Nanobody substitutions against a Novosphingobium DUF306 protein

The target is a DUF306 domain-containing protein from Novosphingobium: MLLRSALILALSLGAASCGTGPKADVQLKGSAWRFALIDGKRPSTDAASIIFLGSKIRVQIGCNLMEGKWSMQDDRLVAAALSQSEIPCNNPVWGQEKAVTALLVATPRLAVDENRMIIQSSGHTAELVRDLQAAK

The starting nanobody, numbered sequentially along its chain: QVQLVESGGGLVQAGGSLRLSCTASGRTLDDFDVAWFRQAPGKEREFLATVLWIGGSTYYMDSVKGRFTISRDKGKNTVYLQMDSLKPEDTAVYYCTARTVTSVKFAYWGQGTQVTVSS

Predicted starting complex, target first:
Amino acid sequence: MLLRSALILALSLGAASCGTGPKADVQLKGSAWRFALIDGKRPSTDAASIIFLGSKIRVQIGCNLMEGKWSMQDDRLVAAALSQSEIPCNNPVWGQEKAVTALLVATPRLAVDENRMIIQSSGHTAELVRDLQAAK
Amino acid sequence: QVQLVESGGGLVQAGGSLRLSCTASGRTLDDFDVAWFRQAPGKEREFLATVLWIGGSTYYMDSVKGRFTISRDKGKNTVYLQMDSLKPEDTAVYYCTARTVTSVKFAYWGQGTQVTVSS
């Protein structure tokens, strides 16, 4: 006597593809974001932020600034012409600055909604929240 | 072009307080990151603290965190460094400096103000 096999319908939860909401670049222009996690750990300072200024990206984790040009290619953040100041920072902030630098040069995937952002490469991950106070 | 002038330095006993001012002319500091550095005799210039252009976020080196406070008064086009619990090792020339929001380099520097902390 054979028992009937239960048919399990696996719903693949594919990310919504194109065309149903605003593109990431529209959501990013003129926006400011604070880091919530860098590689699963909280940033060592409250100053850790990313700001999108038209075509410019500005990143600060501690005492050093990184800036360059940003664009989106599909779901990937392309940061070009990056430059960075070289002031010795407090540890562990300096290690976090290096991790974010490596993340940004790796052409990471970027997912964004109204209040949250995730930036991810094979080696690093950052999670950010929109900084509404910077909108002043 | 912007010009920065520091004031408020002087002689103070250990444990005392001073407030340094950095007043800008030529342009408003609203579009600048502003920082304080110091240089003691025989040492390299040392970054202390910054106040960012947007959001007013601050960052402090551990050597001064909890003792020094950087703040911005947009109405006076002035940035302050409140220095409390001063120690003899805080003796230095203190410099105000600024950079535009699209430059990584601090290009604008004041001439400095001397702070001397006696034991």

All structures and effects described here are computational predictions for the binding interface, not measurements.

Q: What does L52Q/Y59F/V101R, in CDR2 and CDR3, do to the starting nanobody?

A: It is predicted to strengthen binding. Q52 still lies against target Q60, and its amide adds a hydrogen bond to the backbone of target A47, which leucine cannot make. F59 gives up tyrosine's hydrogen bonds to target N90 but keeps the ring against target T45, G62, C63 and V93. R101, like the valine before it, bonds to target R58 through its backbone. Elsewhere, binder R99 gains a hydrogen bond to target Q60, and binder V104 reaches target M66 and E67. The substitutions share the credit, and all are carried forward.

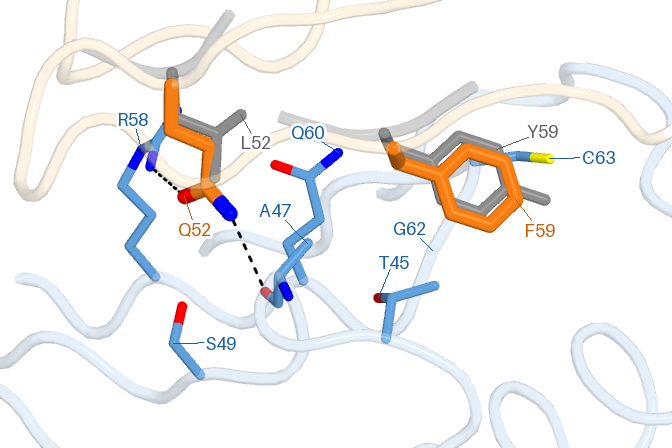
Y59F and L52Q near target T45, A47, Q60 and C63, with old side chains in gray, new ones in orange and target residues in blue. The close-ups each come from a single predicted structure, whose polar contacts are dashed; the description keeps to bonds found in a majority of the models.

Q: How does the best design so far respond to T50N/W53E/F59M in CDR2?

A: Predicted binding is far weaker, and the design is dropped. No reliable pose emerges, so only the old contacts offer clues. Binder T50 and W53 touched the target lightly, while F59 was well packed. Losing both aromatic rings may remove shape that a charged glutamate and a flexible methionine cannot supply.

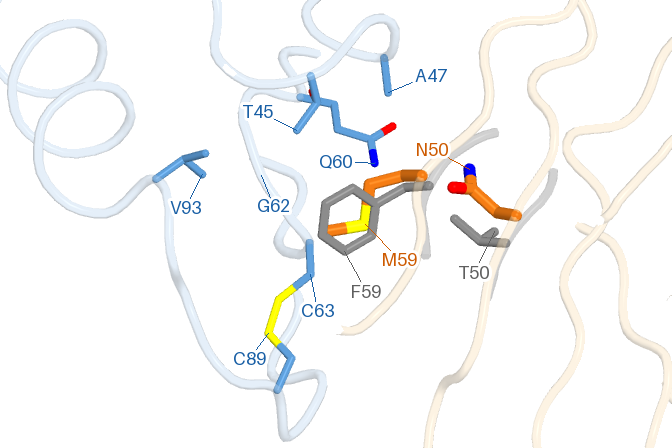
F59M and T50N near target T45, Q60, G62, C63 and V93.

Q: What about G55S alone, also in CDR2?

A: The calculation strongly disfavors it, and glycine stays. Binder G55 only grazed target A134, which hardly explains why the variant has no dependable pose. Glycine allows backbone angles that other residues resist, so the loop may need it to turn.

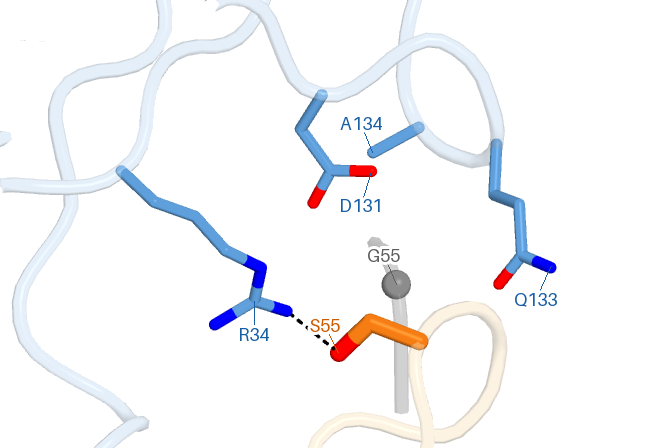
G55S near target R34, D131, Q133 and A134.

Q: How does Q52H/W53A/F59Y compare with the best design so far?

A: It is predicted to bind much more weakly and is set aside. No convincing complex forms in the model. Histidine may fail to reproduce binder Q52's bond to target A47, and alanine removes the large ring that brushed target L53 and R58. Y59 was accommodated in the starting nanobody, so it seems a less likely cause.

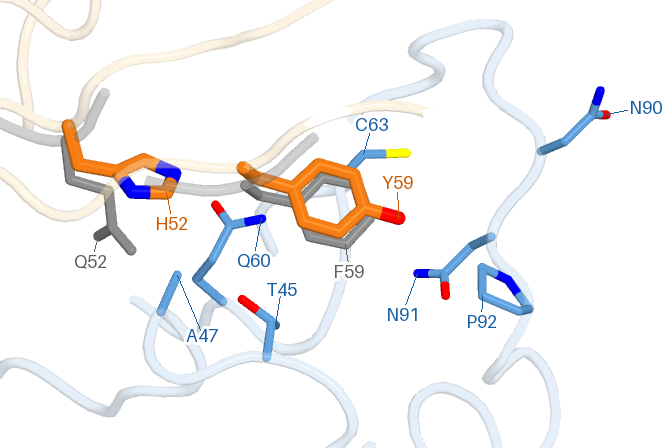
F59Y and Q52H near target T45, A47, Q60, C63 and N90.

Q: Next comes Q52L/W53Q/I54V, a run of neighbors in CDR2. What happens?

A: Predicted binding falls sharply, so none is kept. The pose is again uncertain. Leucine gives up binder Q52's hydrogen bonding, and valine shortens the side chain that met target I51 and A134. Every design that has replaced binder W53 has lost its pose, suggesting that the tryptophan matters beyond its light contacts, though it was never changed alone.

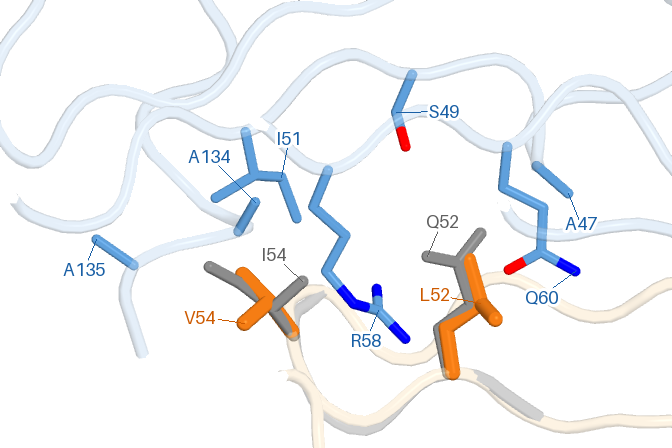
Q52L and I54V, laid onto the earlier design's pose, near target A47, I51, Q60 and A134.

Q: What is the effect of T100G in CDR3?

A: It is favored by the calculation and joins the best design so far. Neither threonine nor glycine contacts the target consistently, and binder V104 even loses its contact with target M66, so the contacts do not explain the gain. Removing a branched side chain may let CDR3 settle into a more suitable shape.

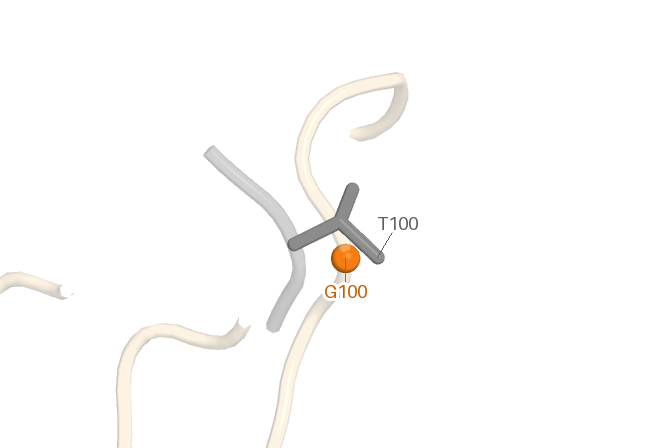
T100G, with no target residue close enough to be drawn.

Q: With G100 in place, how does Q52W/S57R/V104T fare?

A: It is predicted to diminish binding greatly and is discarded. It yields no trustworthy pose. Binder Q52, by now hydrogen-bonded to target R58, and binder S57, resting against target A47, both give way to much larger residues that may not fit. Threonine keeps V104's shape but brings a hydroxyl to a patch that includes the hydrophobic target L65. Any of these could be responsible.

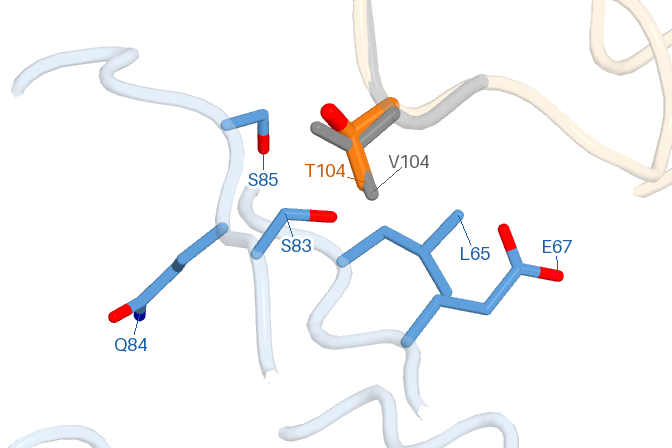
V104T near target L65, E67, S83, Q84 and S85.

Q: What follows from T58A in CDR2 together with T102N/S103N in CDR3?

A: The nanobody is predicted to bind more tightly, and this becomes the best design so far. Binder T102 only skimmed target K56 and E67, whereas N102 hydrogen-bonds to K56, an amide oxygen being a good partner for lysine. Binder A58 and N103 remain marginal contacts, and binder Q52 gains a bond to target S49. The new bonds plausibly account for the gain, but no substitution is isolated.

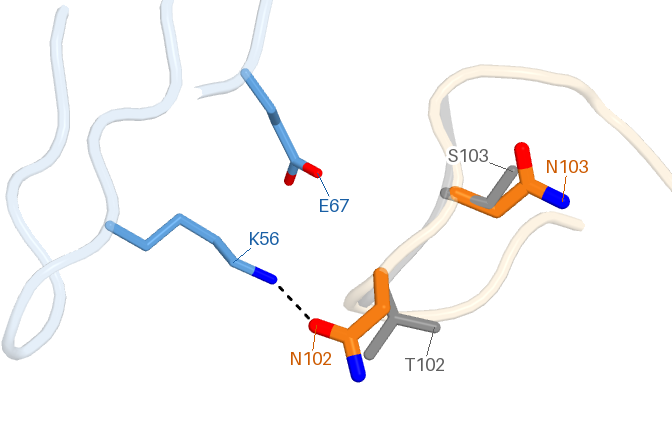
T102N and S103N near target K56 and E67.

Q: How does A58L/N103Y/V104Y change the prediction?

A: Predicted binding is much weaker, so the previous design stands. Binder L58 and Y103 make only glancing contacts despite their size. Y104 covers target L65 and S83 to S85, as valine did, but loses target E67. Binder Q52 trades its bond to target R58 for one to Q60, and binder N102 now bonds to target K56 through its backbone instead of its side chain. The added bulk may push these polar groups out of position.

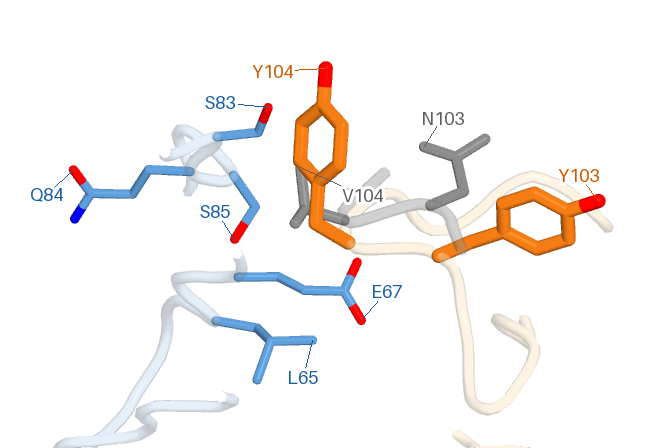
V104Y and N103Y near target L65, E67, S83, Q84 and S85.

Q: What happens with S57D/R99V/R101K, spanning CDR2 and CDR3?

A: The calculation disfavors it heavily, and it is not retained. There is no reliable pose to inspect. Valine removes binder R99's like-charge proximity to target R58, but also its bond to target Q60, and has less reach toward target L65. Aspartate puts a charge beside target A47. Lysine could in principle keep binder R101's backbone bond, now to target K56, making it the least obvious suspect.

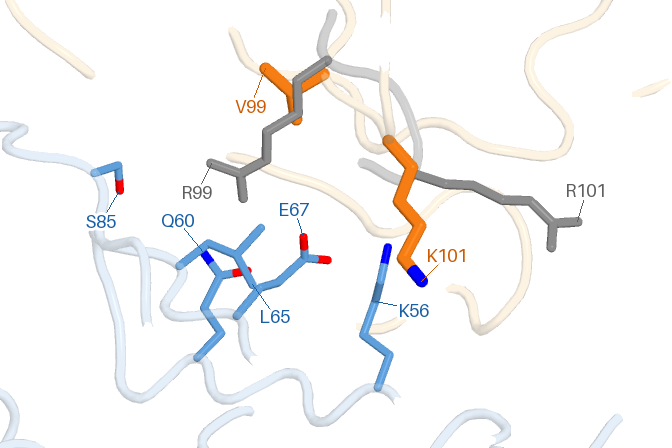
R99V and R101K, laid onto the earlier design's pose, near target K56, Q60, L65 and E67.

Q: What does I54V do on its own?

A: Predicted binding is essentially unchanged, and isoleucine stays. Both side chains nestle against target I51 and L53, so this hydrophobic strand patch seems content with either. That makes I54V an unlikely sole cause of the earlier loss with Q52L/W53Q/I54V.

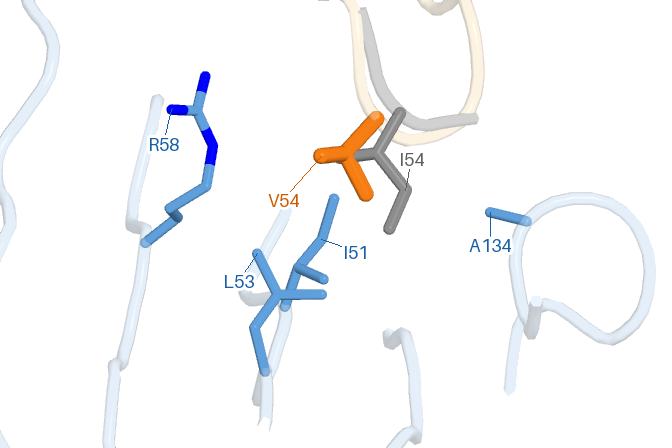
I54V near target I51, L53, R58 and A134.

Q: How about D33N/F59V/N102D, with a substitution in each CDR?

A: It is predicted to weaken binding severely and is left behind. The model finds no convincing pose. Neutral asparagine cannot keep binder D33's salt bridge with target R58, and valine probably underfills the site of binder F59. Aspartate at binder position 102 might pair with target K56, but target E67 is also near, and its own effect cannot be separated out.

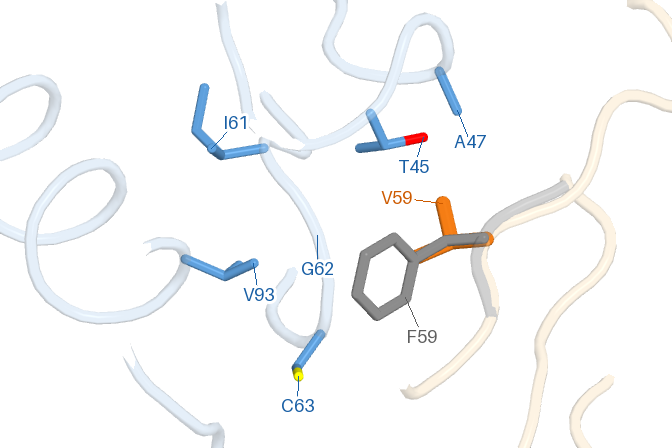
F59V, laid onto the earlier design's pose, near target T45, G62, C63 and V93.

Q: Where does Q52S/F59Y/N102T stand against the best design so far?

A: It is predicted to bind far more weakly and is not adopted. Binder S52, probably too short, loses glutamine's bonds to target S49 and R58, and binder T102 loses the bond to target K56. Y59 bonds to the backbone of target N90 and touches target C89, but leaves target T45 and G62. Binder R101 gains a backbone bond to target R58, while binder V104 loses target S83. The new bonds apparently do not repay the losses.

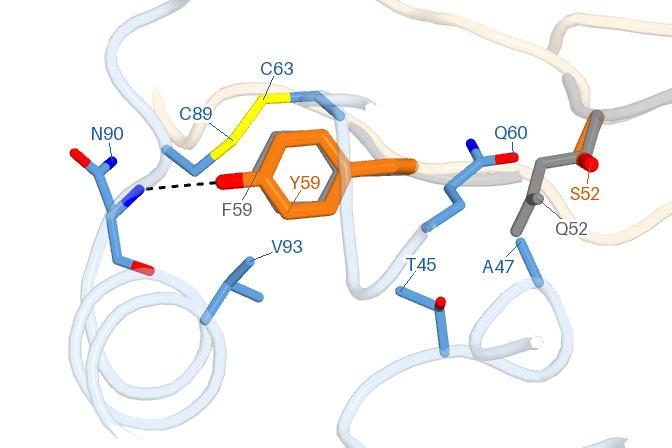
F59Y and Q52S, with the old binder laid onto the new pose, near target T45, Q60, C63 and N90.

Q: What is the result of T50Y in CDR2?

A: The calculation strongly disfavors it, so threonine remains. Binder T50 had only slight contact with target Q60 and G62. Tyrosine hydrogen-bonds to Q60 and the G62 backbone and presses against Q60 and target C63, but binder Q52 loses its bond to target S49. The ring may crowd a well-arranged region, so that extra contacts come at the expense of overall fit.

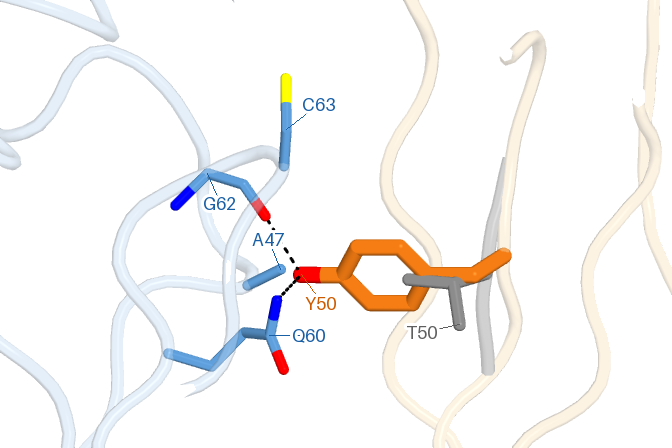
T50Y near target A47, Q60, G62 and C63.

Q: What does D33W in CDR1 do?

A: Predicted binding is far weaker, and aspartate is kept. The variant has no dependable pose. Tryptophan removes the salt bridge to target R58 and adds considerable bulk. Both replacements of binder D33 erased its charge and came with a lost pose, which suggests that the charge matters.

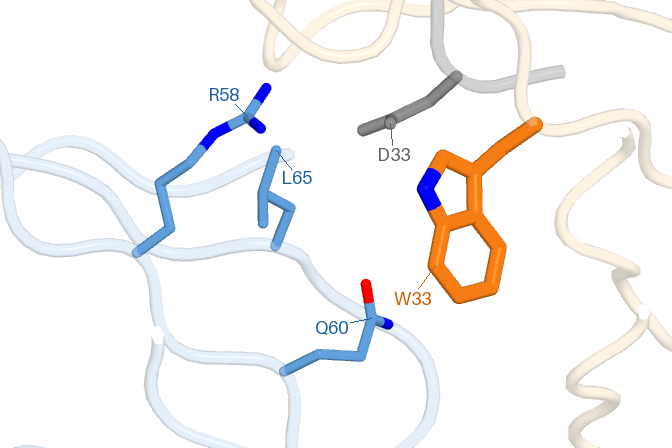
D33W near target R58, Q60 and L65.

The best design overall carries L52Q/T58A/Y59F/T100G/V101R/T102N/S103N. It has a confidently modelled interface and is predicted to bind much more tightly than the starting nanobody.

Its sequence is: QVQLVESGGGLVQAGGSLRLSCTASGRTLDDFDVAWFRQAPGKEREFLATVQWIGGSAFYMDSVKGRFTISRDKGKNTVYLQMDSLKPEDTAVYYCTARGRNNVKFAYWGQGTQVTVSS

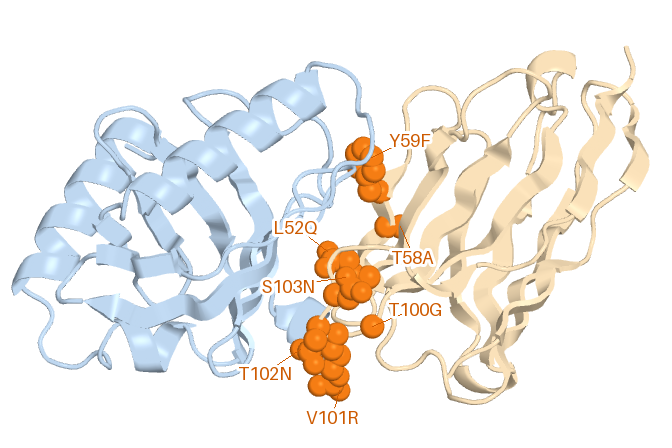
The final complex, with the target in pale blue, the binder in pale orange and side chains that differ from the start as orange spheres.

Against this target, the predictions favor polar partners for its exposed strands: an acidic binder D33 for target R58, Q52 for target S49 and R58, R99 for target Q60, and N102 for target K56. Around these, they favor nonpolar packing. Binder F59 sits against target T45, G62, C63 and V93, W53 meets target L53, and isoleucine or valine at binder position 54 covers target I51 and L53. A compact binder V104 fits by target L65 and S83 to S85, while binder F37, F47 and F106 gather around target I87.

The predictions also favor glycine at binder positions 55 and 100, probably for loop shape. They argue against tyrosine at binder position 50 and against replacing D33 with a neutral or bulky residue. Less certainly, since these changes only came in combination, they argue against removing the binder's rings at 53 and 59, replacing Q52, or enlarging positions 57, 103 and 104.